Tuning a minibinder against the cell division protein ZapA

The starting design was a 64-residue minibinder with two helices, modelled against the cell division protein ZapA from Clostridia. All structures and outcomes here were computed rather than measured, with each effect judged by comparing how predicted interfaces scored.

Target sequence: MEKNKVKVTIAGVDYALTTEETPEYTTMLAAEIDEKMKELRAVNPFISTNQAAVLIALDYANSAKKAEQSADNLRAQIKDYLEDASQSKSERDFYKREIDRLKTEQKAGAAQINLFSSEKEPDSAK

Starting binder sequence: SDSDLMDSLDDEIIKEIKKYVWLAVAALGLVLANDIRNKGGSDDDVTDILNKALDAAQKLVKKM

This is the structural model for those sequences.
């Protein structure tokens, strides 16, 4: 397994992380954790590092749950959209065939009238 | 294609969920690491527990 060594700083402490994720991704996520730590301490300067980390972990777990919920809702909406689009396409295809059928009947009727009226050239008769 | 759009959306959603799982486990790893540090553990012990937490996060994410 390929592992990357990434140095990050969280709440003023350096860590030498080993992860399969890229160094750029790992650094970005560590910075996100550090930012949340700073936000919590700005709101409650007496919060301990462990209290902040537990709250942050719960917040990320909640975000994961909300992302699953939003994904389920979005999947349902896309499914409904695709069903509606498929229905509309089927209706357009049906009416297109019906229009083409009616045009063929109209052309057949016009050709029959031409035979009775006196035929003039088709364009290619020159 | 509609199928390709659905697959692309699923990939982005799974990536987002994996991000939050990784962050949640990493934050819990920090709790354990800080507890070790407060009990006089070495920097190596602190780093070891945090890296074990990240390894667990990676295994969870791979099962998704």
């Amino acid at each position: 397994m390929e592992k990357n060594k990434v140095k990050v700083t969280i709440a003023g402490v350096d860590y030498a992380l080993t992860t399969e994720e890229t160094p750029e991704y790992t650094t970005m996520l560590a910075a996100e954790i550090d930012e949340k730590m700073k936000e919590l301490r700005a709101v409650n300067p007496f919060i301990s590092t462990n209290q902040a980390a537990v709250l942050i972990a719960l917040d990320y777990a909640n975000s994961a749950k909300k992302a699953e919920q939003s994904a389920d809702n979005l999947r349902a909406q896309i499914k409904d959209y695709l069903e509606d689009a498929s229905q509309s396409k089927s209706e357009r295809d049906f009416y297109k065939r019906e229009i083409d059928r009616l045009k063929t009947e109209q052309k057949a009727g016009a050709a029959q009238i031409n035979l009775f009226s006196s035929e003039k050239e088709p364009d290619s008769a020159k | 294609s509609d199928s390709d759009l659905m697959d692309s959306l699923d990939d982005e959603i799974i990536k987002e969920i994996k991000k939050y799982v990784w962050l949640a486990v990493a934050a819990l790893g920090l709790v354990l690491a800080n507890d070790i540090r407060n009990k006089g553990g070495s920097d190596d012990d602190v780093t070891d527990i945090l890296n074990k937490a990240l390894d667990a996060a990676q295994k969870l994410v791979k099962k998704m």

The binder's first helix lay along the target's helices. Its early turns met target residues A71 to L82, while its middle set Y20, L23, A24, A27, L28 and V31 against a largely nonpolar target surface including L29, I33, A53, A57 and Y60. The second helix followed the target strand from Y15 to T18, ending with salt bridges to target K3 and E20. All mutations were in the binder.

1. The first mutant changed I to T at position 17 and K to R at position 19, where the old residues touched target E68 and L29, respectively. It scored about level with the start and was set aside. T17 hydrogen-bonded to the backbone of target E68, and R19 added a salt bridge to target E32, but these polar contacts brought no net gain.

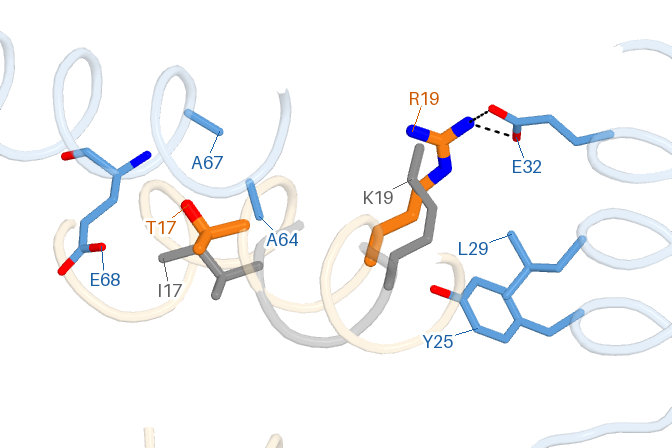
I to T at position 17 and K to R at position 19, with old side chains gray, new ones orange, and target residues including L29, E32 and E68 blue. Here and below, any dashes link polar atoms that lie close in one sampled model; the text counts only contacts that most of the models share.

2. Next came L to R at position 28, which rested on target A57, and R to S at position 37, which grazed target V13 and Y15. The calculation disfavored the pair. The binder could not be placed reliably, perhaps because a long, charged arginine suited the nonpolar surface poorly.

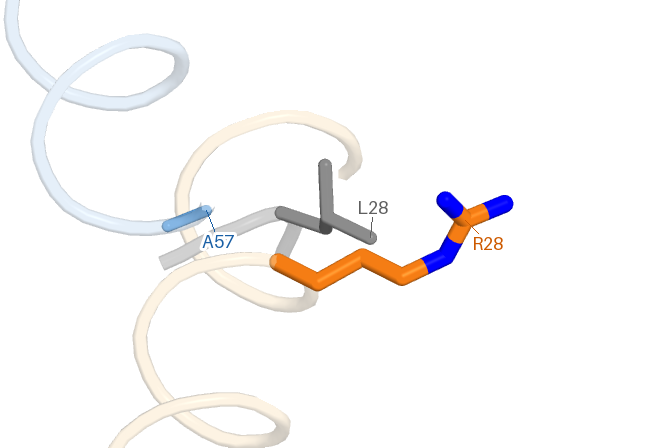
L to R at position 28, beside target A57.

3. D to E at position 10 was paired with N to L at position 51. D10 had formed a salt bridge with target R75, and N51 had hydrogen-bonded to the backbone of target A16 and T18. The mutant scored below the start. Its placement was uncertain, but a leucine side chain cannot make those hydrogen bonds, a plausible cost.

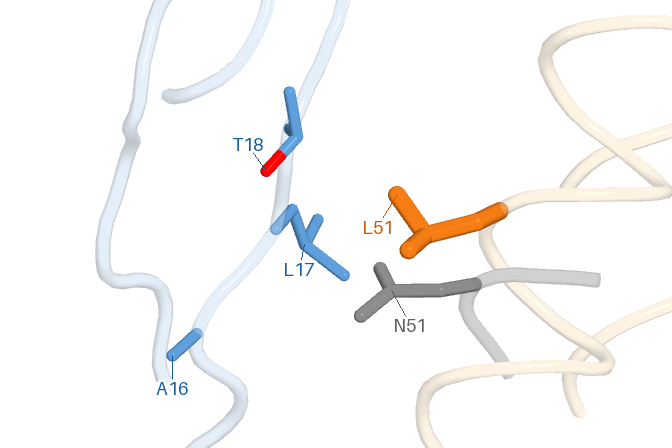
N to L at position 51, beside target A16, L17 and T18.

4. This mutant carried L to W at position 23, nestled among target L29, I33 and Y60, and R to I at position 37, at the edge of target V13 and Y15. It was predicted to bind more weakly. No dependable arrangement emerged, and tryptophan may have been too large for the space leucine filled.

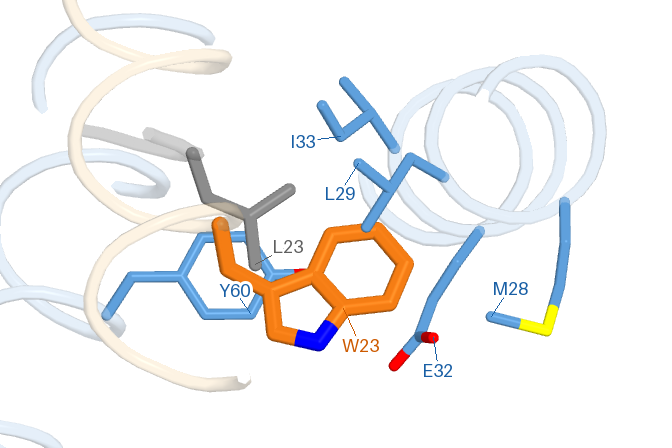
L to W at position 23, among target L29, I33 and Y60.

5. Two side chains were shortened, by L to A at position 23 and L to A at position 30. The first had contacted target L29, I33 and Y60, the second target I10 and Y15. The modelled interface deteriorated. The binder had no clear seat, probably because alanines supplied too little nonpolar surface.

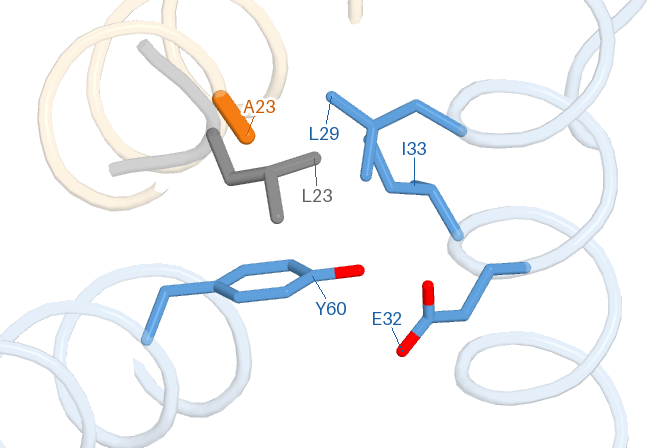
L to A at position 23, among target L29, I33 and Y60.

6. I to T at position 17, against target E68, returned alongside T to D at position 47, against target A16. The calculation strongly favored this mutant, which became the best design so far, and both mutations were carried forward. T17 hydrogen-bonded to the backbone of target A67 and E68, D47 bonded to that of target A16, and binder I13 reached target L74. Short polar side chains may have anchored both helices. Since T17 had brought no gain when paired with R19, D47 or the combination seemed important, though neither was tested alone.

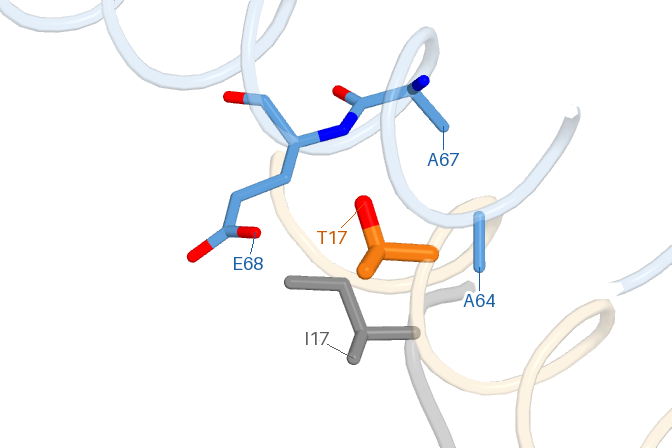
I to T at position 17, beside target A64, A67 and E68.

7. T to I at position 17 was combined with Y to H at position 20. T17 had bonded to the backbone of target A67 and E68, and Y20 had lain against target Y60, S63 and A64. The result scored far below the best design so far. Both new residues kept the same neighbours, but the hydrogen bonds vanished and binder I13 left target L74. The missing hydroxyl at 17 and the smaller ring at 20 could both have contributed.

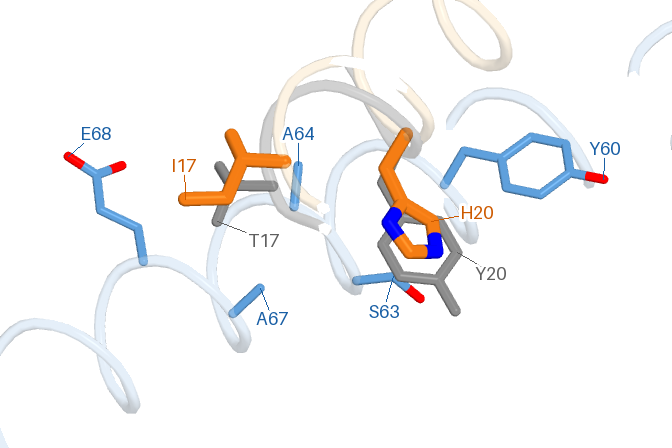
T to I at position 17 and Y to H at position 20, along target Y60, S63, A64, A67 and E68.

8. Here the mutations were I to E at position 14, which brushed target A71 and R75, and Y to F at position 20, on target Y60, S63 and A64. Predicted binding weakened. F20 kept those contacts and added target A67, but binder T17 lost target E68 and binder W22 lost target T26. E14 made no salt bridge with nearby target R75. The helix may have shifted a little.

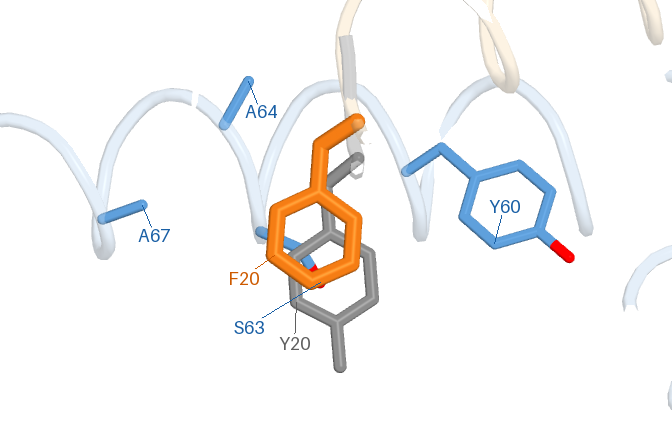
Y to F at position 20, beside target Y60, S63, A64 and A67.

9. Y to F at position 20, facing target Y60, S63 and A64, was tried again with A to R at position 24, which sat against target Y60 and A61. The pair was heavily disfavored, and no trustworthy complex was predicted. Because F20 had previously allowed docking, crowding by arginine was the likelier cause.

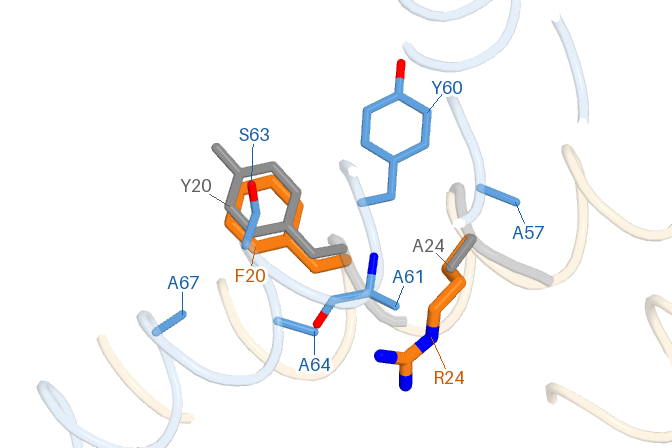
Y to F at position 20 and A to R at position 24, laid onto the earlier design's pose near target A57, Y60, A61 and A64.

10. A to F at position 27, on target A57, came with Q to L at position 58, on target E20. The modelled interface deteriorated sharply, leaving the binder's location unresolved. A ring in place of a methyl group could have held the helices apart, although leucine was also an unlikely partner for glutamate.

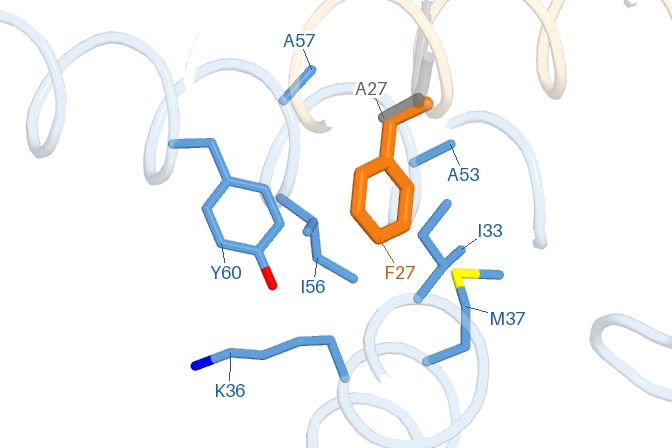
A to F at position 27, among target I33, A53, I56, A57 and Y60.

11. The next mutant had L to Y at position 23, amid target L29, I33 and Y60, and L to D at position 30, against target I10 and Y15. It was predicted to bind much more weakly. With no reliable structure to inspect, a buried charge at 30 and excess bulk at 23 were both reasonable suspects.

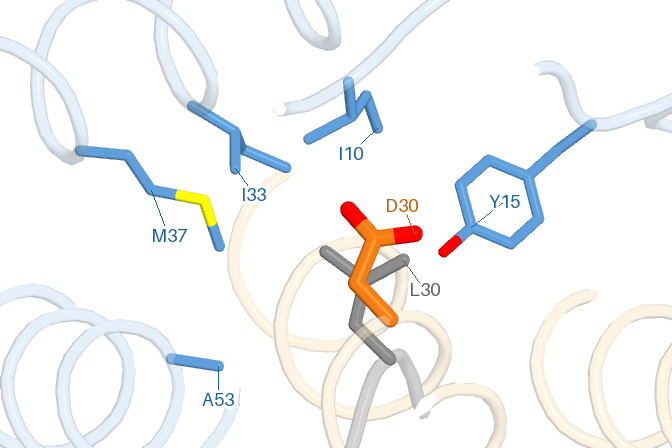
L to D at position 30, laid onto the earlier design's pose near target I10, Y15, I33 and M37.

12. T to L at position 17 and D to L at position 55 replaced residues that had, respectively, hydrogen-bonded to target A67 and E68 and formed a salt bridge with target K3. This mutant scored far lower. L17 touched target A64, A67 and E68 without hydrogen bonding, and L55 hardly reached target K3. Nonpolar contact apparently could not replace the polar links.

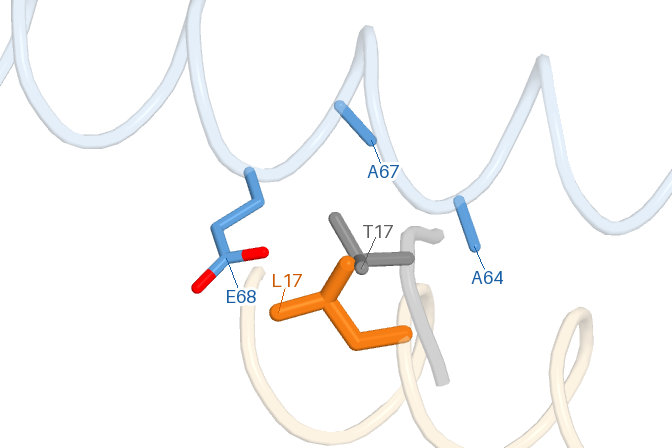
T to L at position 17, beside target A64, A67 and E68.

13. Y to N at position 20, on target Y60, S63 and A64, accompanied L to I at position 30, on target I10 and Y15. The calculation disfavored them by a wide margin. N20 retained only target A64, and I30 traded target Y15 for M37. Binder A24 and V31 gained contacts while I13, T17 and W22 lost some. Reduced packing against the two target tyrosines probably mattered.

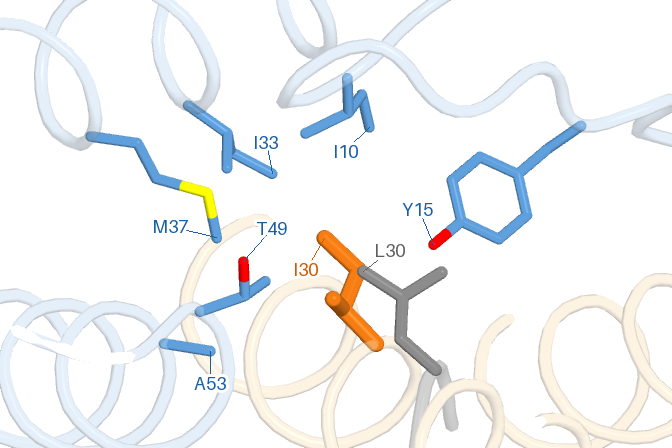
L to I at position 30, among target I10, Y15, I33 and M37.

14. Two alanines were enlarged, by A to V at position 24, facing target Y60 and A61, and A to W at position 27, facing target A57. Predicted binding was far weaker, and the binder found no convincing fit. As with arginine and phenylalanine at these sites, the helices seemed too close to admit larger groups.

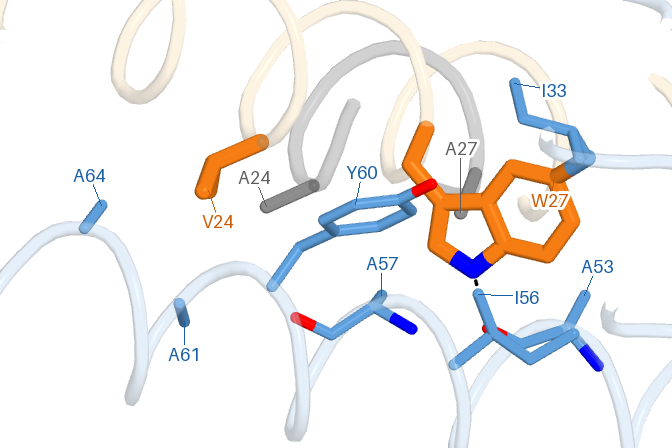
A to V at position 24 and A to W at position 27, near target I33, A57, Y60 and A61.

15. M to I at position 6, which touched target I78, was joined by L to S at position 23, among target L29, I33 and Y60. The mutant fell far below the best design so far and could not be positioned with confidence. Small, polar serine presumably left the nonpolar pocket unfilled, though an effect of I6 could not be excluded.

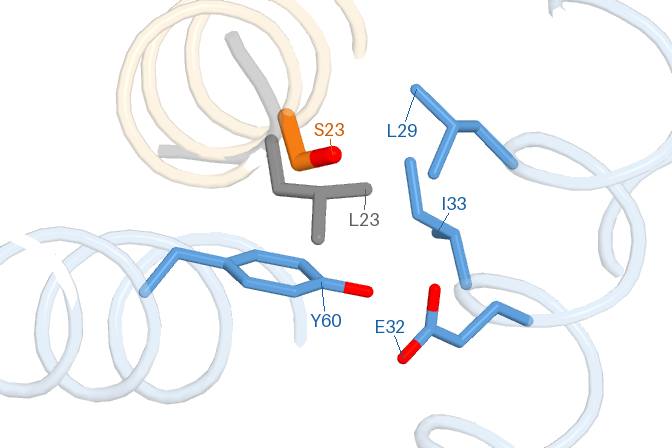
L to S at position 23, among target L29, I33 and Y60.

16. K to E at position 19, on target L29, was tested with V to N at position 31, on target A53. The modelled interface deteriorated. E19 hydrogen-bonded to target Y25, and N31 bonded to the backbone of target N50 and touched V54, but binder W22 and L30 lost target T26 and I10, respectively. The new bonds seemingly did not repay the lost packing.

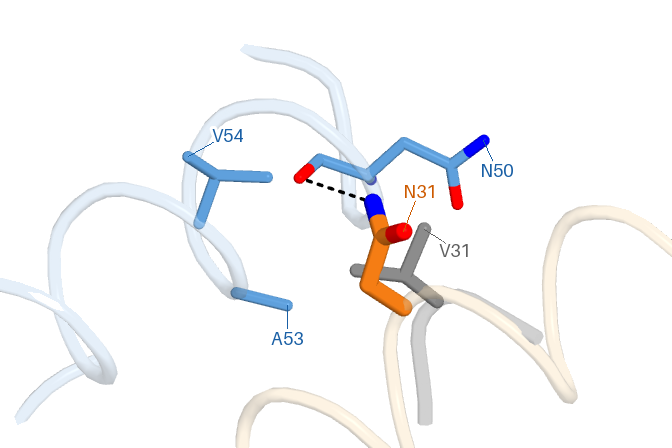
V to N at position 31, beside target N50, A53 and V54.

17. This mutant combined I to Q at position 14, loosely near target A71 and R75, with D to E at position 47, which bonded to the backbone of target A16. It was disfavored. Q14 stayed peripheral, while E47 touched target A16 without the hydrogen bond, and binder N51 lost its own bond there. One extra methylene may have upset the fit along the strand.

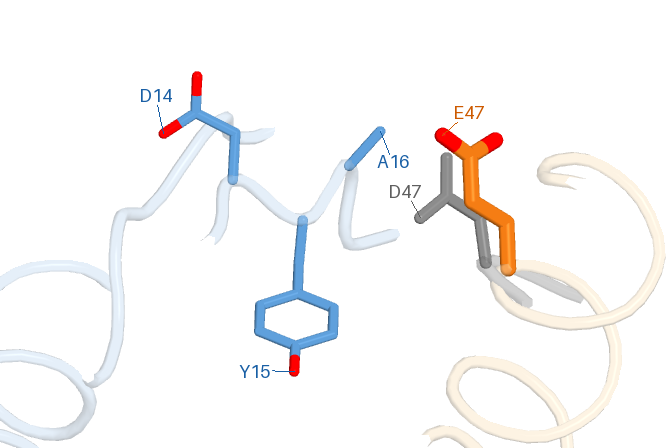
D to E at position 47, beside target D14, Y15 and A16.

18. D to N at position 35 and D to K at position 43 altered one residue that skimmed target N50 and another with no consistent partner. The mutant was predicted to bind more tightly and became the best design so far, with both mutations kept. N35 hydrogen-bonded to target N50 and K43 lightly met target D14, Y15 and A16, although binder W22 lost target T26. The new bond, the charge reversal near acidic target D14, or both could have helped.

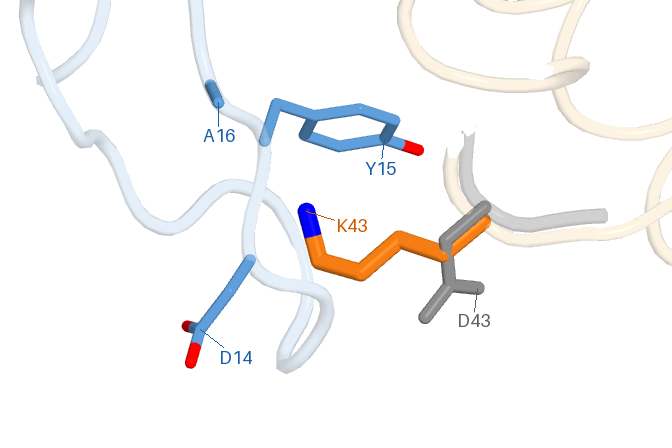
D to K at position 43, near target D14, Y15 and A16.

19. E to L at position 16, on target A67, was paired with Q to K at position 58, now only just touching target E20 and E21. The pair scored below the best design so far. L16 kept its contact and K58 formed a salt bridge with target E20. Contacts along the first helix rearranged, with binder I13 losing target L74 and T17 its bond to target A67. These mixed changes did not clearly explain the result.

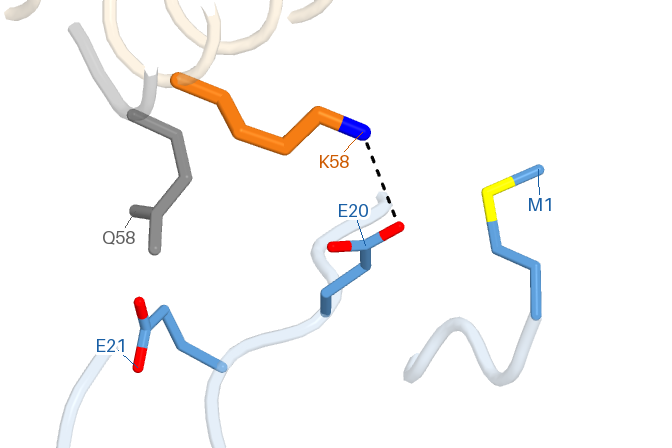
Q to K at position 58, near target M1, E20 and E21.

The best design overall was mutant 18, which scored far above the start and had a confidently predicted interface. It carried I to T at position 17, D to N at position 35, D to K at position 43 and T to D at position 47.

Final binder sequence: SDSDLMDSLDDEIIKETKKYVWLAVAALGLVLANNIRNKGGSKDDVDDILNKALDAAQKLVKKM

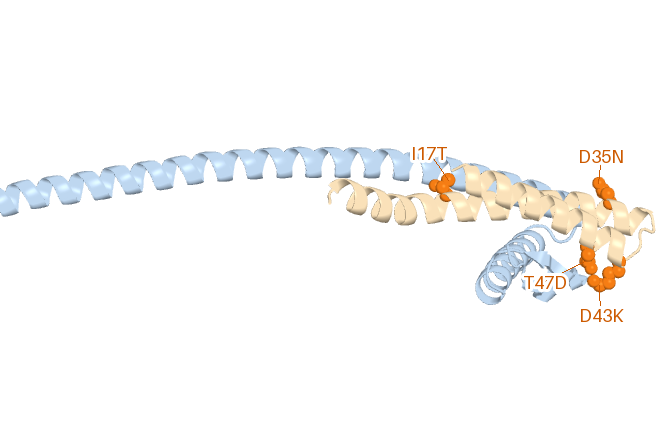
The final complex, with the target pale blue, the binder pale orange and side chains that differ from the start as orange spheres.

Because mutations came in pairs, preferences at single positions remained inferences. The predictions favored a closely fitted, largely nonpolar binder core: tyrosine at 20 against target Y60, leucine at 23 among target L29, I33 and Y60, leucine at 30 on target I10 and Y15, alanines at 24 and 27, and nonpolar residues at 28 and 31. Around it, they favored short polar side chains, with binder T17, D47 and N51 bonding to the target backbone and N34 and N35 to target N50. The best design also placed K43 near target D14 and kept salt bridges from binder D10, D55 and K62 to target R75, K3 and E20. The predictions disfavored mutants that enlarged the alanines, reshaped the core leucines, put charged or polar groups in the core, or made the backbone-bonding side chains longer or nonpolar.